User: This nanobody covers a patch of strands and loops on the Tol-pal system-associated acyl-CoA thioesterase, where hydrophobic side chains lie among basic ones.

Target: MKQGEEFSFPLRVYIEDTDAGGIVYYVNYLKFMERARTEYMRVLGYGKDYIFNNDLMFVVRHVAVEYQAPAQLDDELRATAQISDLRGASMTFSQQVCRGDEVLARGDVRIACVDRNTVKPRRMPRDMVARLSGGE

Starting binder: QVQLQESGGGLVQAGGSLRLSCAASGYTEGLLFMGWYRQAPGKEREFVAAIFFGGSLKYADSVKGRFTISRDNAKNTVYLQMNSLKPEDTAVYYCAAIDLEGDEISEYWGQGTQVTVSS

How do the two meet?

Reply: CDR1 lies by target R61, CDR2 covers target M57, V59 and V119, and CDR3 reaches target P121 and the stretch from R87 to S90. The framework meets target T118 to K120. Numbering is sequential along each chain, not an antibody scheme. However plausible, all structures and binding effects here are computed, not measured.

User: True or false: the CDR3 mutant G102H/D103S would outperform the starting binder.

Reply: False, it is predicted to do far worse. Binder G102 makes a backbone hydrogen bond to target S90, and binder D103 bonds to the backbone of target G88 and A89. The mutant cannot be placed reliably, and either edit could be responsible. The start remains our reference, the best design so far.

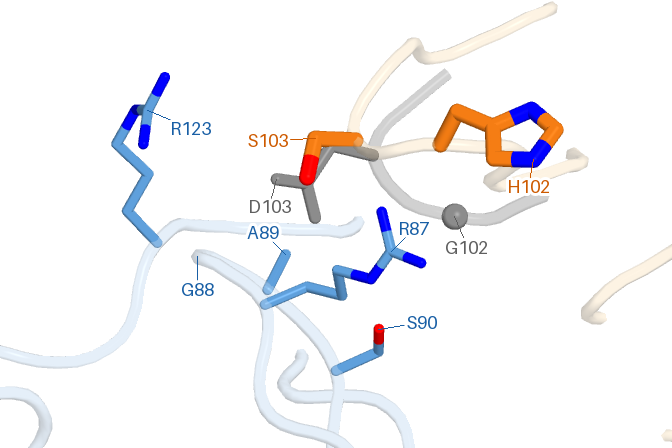
G102H/D103S near target R87 to S90 and R123, with old side chains gray, new ones orange and target residues blue. Each close-up shows one of several predicted models, with close polar atoms joined by dashes; the description keeps to bonds found in a majority of the models.

User: What does K58Y in CDR2 do to binding?

Reply: It strengthens predicted binding. Lysine touches target M57 and V119 but puts a positive charge near target R116. Tyrosine keeps that packing and hydrogen-bonds to the R116 backbone, so it probably trades repulsion for attraction. Binder Y37 also gains a bond to the target V119 backbone, and binder E101 a salt bridge to target R110. This becomes the reference.

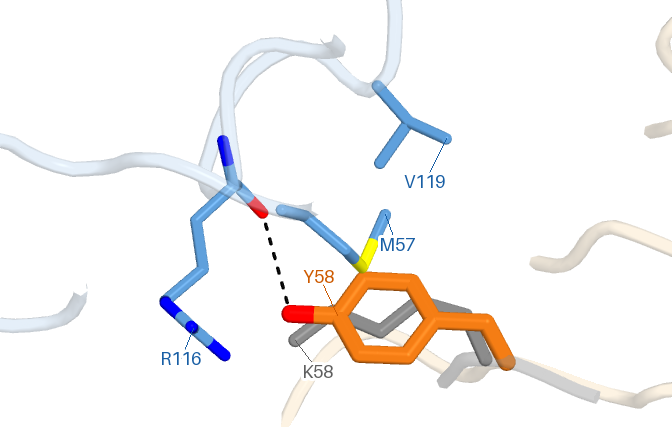
K58Y beside target M57, R116 and V119.

User: Hypothetically, would Y58A/D103R make binding worse or better?

Reply: Far worse in the prediction, with no dependable pose. Alanine removes the ring lying against target M57 and V119, while arginine replaces an aspartate that, in the reference, pairs with target R123. Lost packing and charge repulsion are both plausible causes.

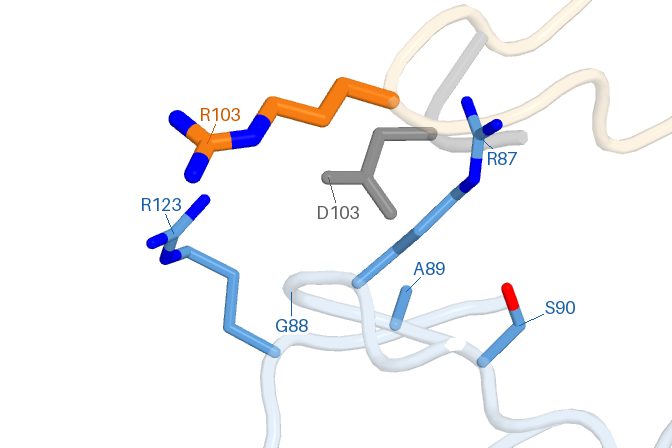
D103R with target R87 to S90 and R123.

User: Does I98Q/L100Y in CDR3 make this a better binder?

Reply: No, a much worse one is predicted. Binder I98 rests on target P121, and binder L100 fits against target A89, A112 and P121. Added polarity or bulk may suit this nonpolar patch poorly, but the mutant's placement is too uncertain to tell.

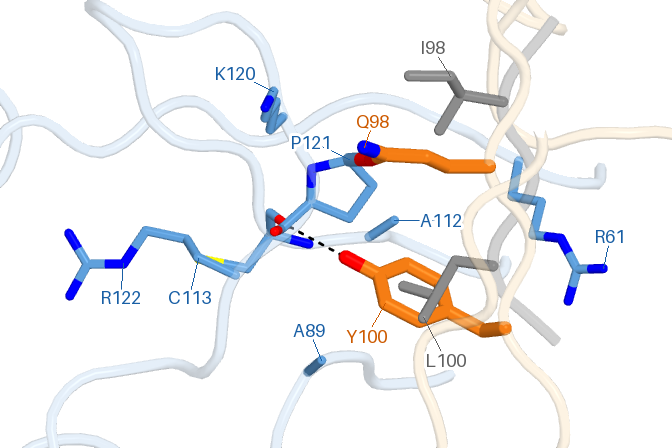
I98Q/L100Y among target residues including R61, A89, A112 and P121.

User: True or false: F52M in CDR2 would beat the reference.

Reply: False, it is expected to fall far short. Phenylalanine spans target M57, V59 and V119, whereas methionine reaches only V59. Binder Y58 also loses its bond to target R116, and binder L32 and L100 leave target A112. A flexible chain seems a poor substitute for the broad ring.

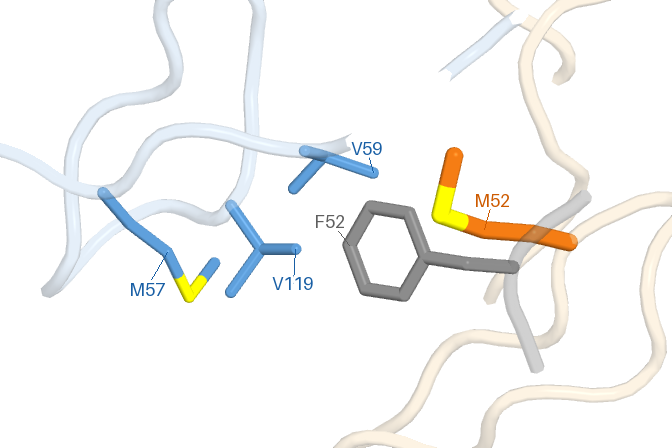
F52M beside target M57, V59 and V119.

User: What does F53V/I105V do to binding?

Reply: It improves computed binding, and both edits join the reference. In CDR2, V53 keeps contact with target R61 but gives up target H62. In CDR3, V105 touches target P121 as isoleucine does. Binder E101 loses its salt bridge to target R110. These contacts do not explain the gain, and neither edit can be credited alone.

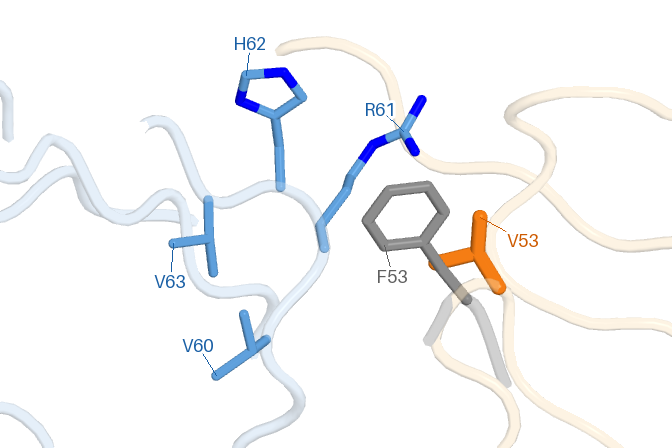
F53V alongside target V60 to V63.

User: Would L32H/G102S make binding worse or better?

Reply: Much worse, as modelled. In CDR1, leucine touches target R61 and A112, while histidine keeps only R61. Binder S102 lacks glycine's bond to target S90 and merely grazes target R87 and G88. The binder shifts, gaining some contacts but losing hydrogen bonds from its G30 and Y37. Either edit could drive that movement.

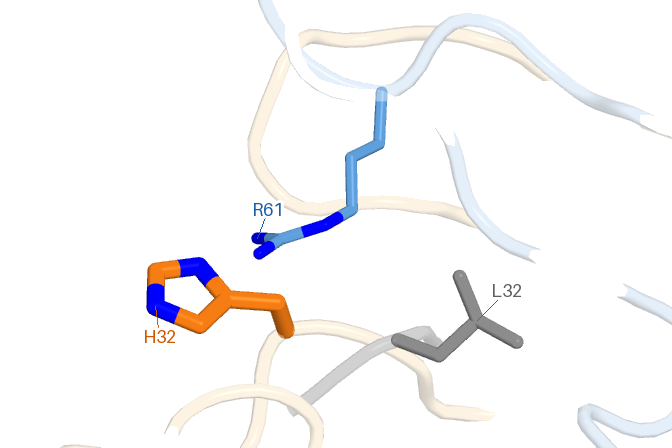
L32H near target R61, with the old binder laid onto the new pose.

User: Does F33L in CDR1 make this a better binder?

Reply: Yes, the prediction is that it does, and L33 enters the reference. Phenylalanine presses against target V119, which leucine only brushes, while neighbouring binder L32 gains contact with target P121. The smaller side chain may let the loop settle more comfortably.

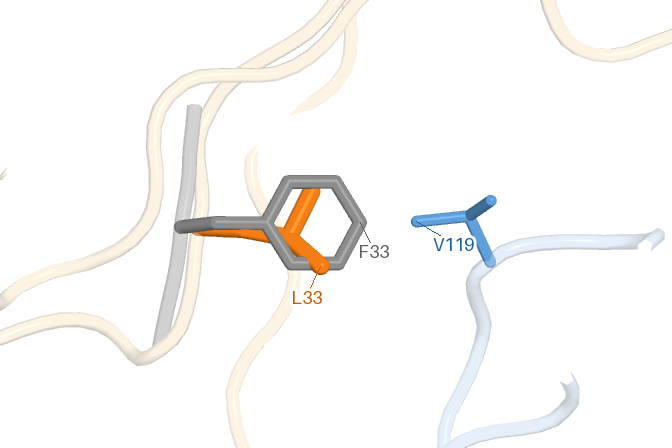
F33L beside target V119.

User: True or false: D99Q in CDR3 would outperform the reference.

Reply: False, it is predicted to underperform. Aspartate forms a salt bridge with target R61, whereas neutral glutamine finds no lasting partner. Binder L32 also loses target R61, and binder L100 loses target A89. The negative charge probably helps hold this region together.

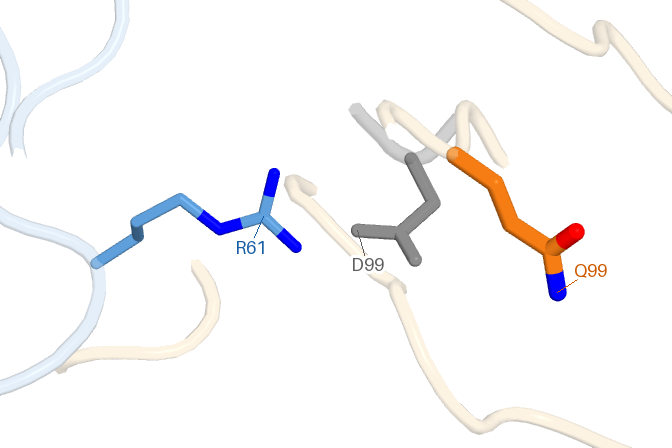
D99Q beside target R61.

User: What does F52Y/D103N do to binding?

Reply: It greatly weakens predicted binding. Tyrosine trades target M57 for V114 and bonds to the target V119 backbone. Asparagine keeps the bonds to target G88 and A89, but loses aspartate's packing and its salt bridge to target R123. Binder Y37, Y58 and G102 lose hydrogen bonds too. The added hydroxyl, the missing charge or both could be at fault.

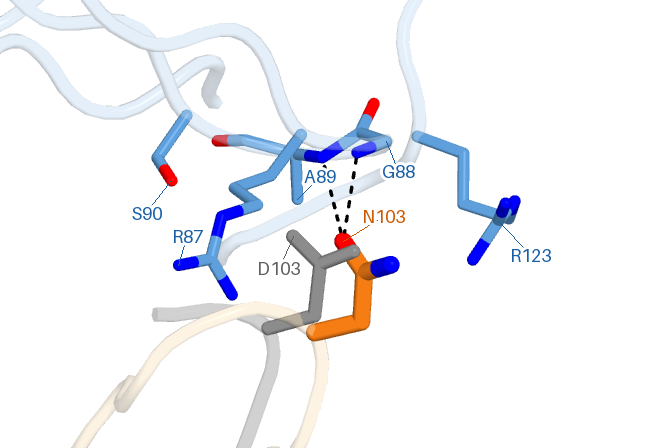
D103N with target R87 to S90 and R123.

User: Hypothetically, would L100H make binding worse or better?

Reply: Far worse, by the prediction. Histidine keeps leucine's contacts with target A89 and P121, but not A112. Binder D103 also stops nestling against target R87 and G88, and binder L32 loses target R61. A polar ring may fit this nonpolar site badly enough to unsettle its neighbours.

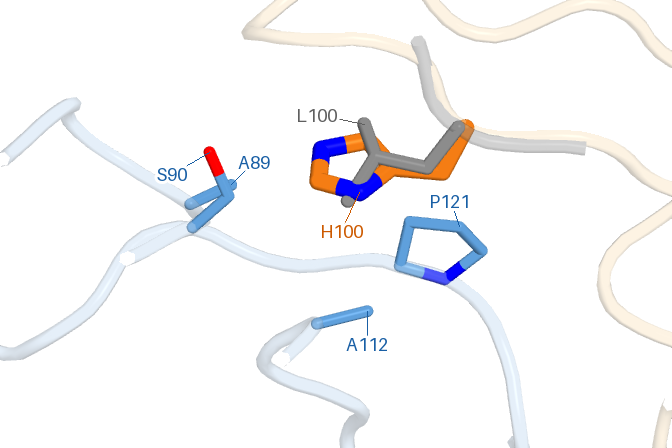
L100H among target A89, S90, A112 and P121.

User: Does T28I/E101D make this a better binder?

Reply: No, computed binding is about the same, so neither edit is kept. Binder position 28 in CDR1 has no stable target contact either way. In CDR3, glutamate only skims target R61 and R110, and the shorter aspartate holds neither.

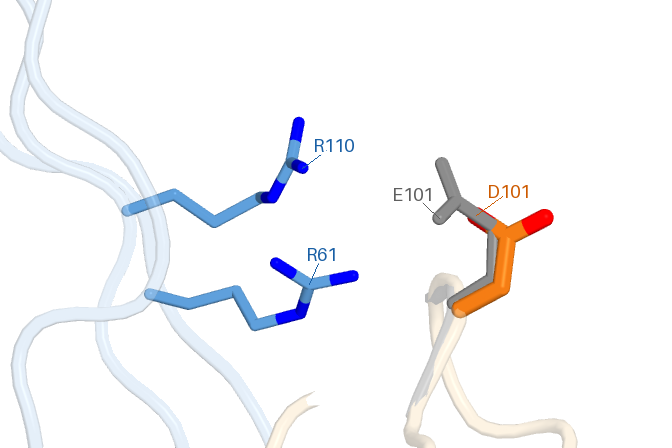
E101D near target R61 and R110.

User: True or false: E101D alone would beat the reference.

Reply: False, the two are predicted to roughly tie. The faint contacts with target R61 and R110 again disappear, suggesting that they contribute little. The reference keeps E101.

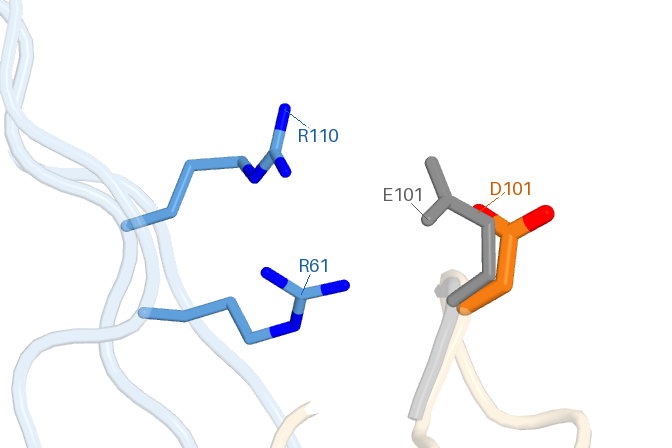
The single edit E101D with target R61 and R110.

User: What does T28I/V105T do to binding?

Reply: Nothing notable; predicted binding holds steady and the reference stands. Binder position 28 still has no steady partner, and T105 meets target P121 as valine does. Their similar branched shapes may be enough here.

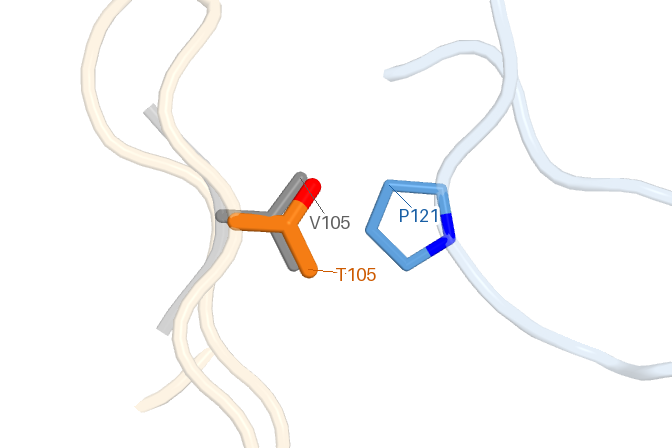
V105T beside target P121.

User: Would L100I make binding worse or better?

Reply: Neither, as modelled, so leucine stays. Isoleucine retains target A89 and P121 but loses A112. Binder L32 gains target V59, and binder D103 loses its salt bridge to target R123. Since histidine also loses A112, its penalty more likely reflects polarity or shape than that contact alone.

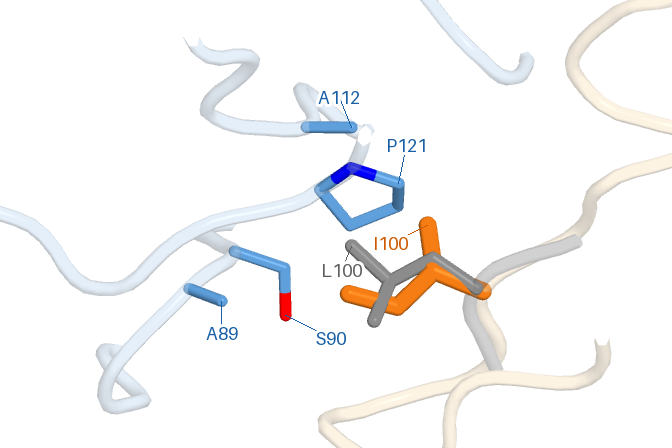
L100I among target A89, S90, A112 and P121.

User: Does L32Y/E107P make this a better binder?

Reply: No, a far worse one is expected, and no trustworthy pose emerges. Binder L32 sits against target R61, A112 and P121, where tyrosine may be too large. In CDR3, proline removes the charge that pairs with target K120 and restricts the backbone. The two effects cannot be separated.

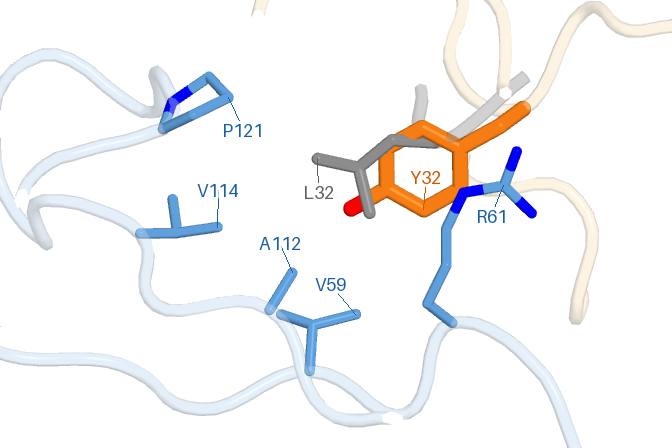
L32Y laid onto the earlier design's pose, with target V59, R61, A112, V114 and P121.

User: True or false: L33R would outperform the reference.

Reply: False, its predicted binding is far weaker. Where leucine hardly reaches target V119, arginine hydrogen-bonds to its backbone. However, binder framework residue Y37 loses its bonds to target T118 and V119 and its contact with target K120. Arginine seems to displace a more valuable partner.

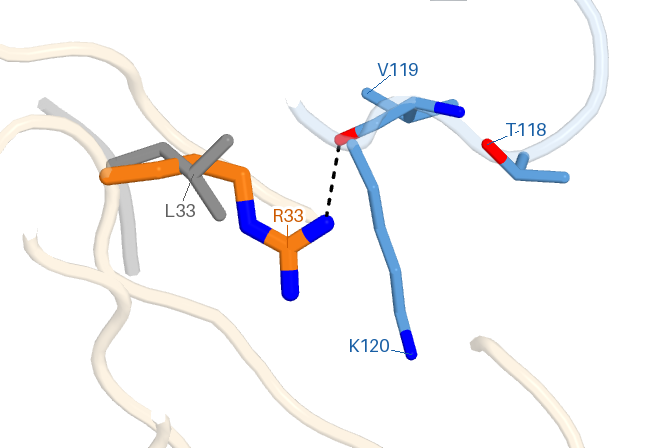
L33R beside target T118, V119 and K120.

User: Which design ranks highest overall?

Reply: The one carrying F33L/F53V/K58Y/I105V. It is predicted to bind far better than the start, with a confidently modelled interface.

Its sequence: QVQLQESGGGLVQAGGSLRLSCAASGYTEGLLLMGWYRQAPGKEREFVAAIFVGGSLYYADSVKGRFTISRDNAKNTVYLQMNSLKPEDTAVYYCAAIDLEGDEVSEYWGQGTQVTVSS

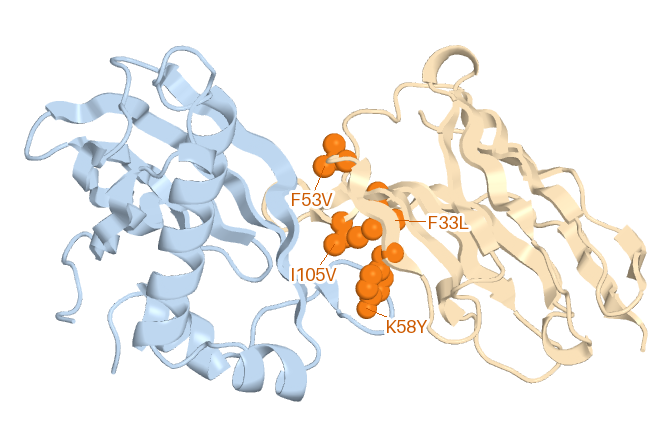
The whole final complex, with the target pale blue, the binder pale orange and side chains that differ from the start as orange spheres.

User: What does this target want from a binder?

Reply: The predictions favor hydrophobic packing supported by acidic residues. Aromatic binder F52 and Y58 cover target M57 and V119, while binder L32 and a leucine or isoleucine at 100 cover the patch around target P121. Binder D99, D103 and E107 pair with target R61, R123 and K120 respectively, though only D99 is tested alone. Binder G30, Y37, Y58, G102 and D103 supply hydrogen bonds involving backbone atoms.

The predictions also favor leucine over phenylalanine at binder position 33, and valines at 53 and 105 as a pair, while 28 and 101 tolerate the changes tried. They argue against positive charge at binder positions 33 and 58, methionine at 52, a polar ring at 100, losing the charge at 99, and adding a hydrogen bond at the expense of those already there.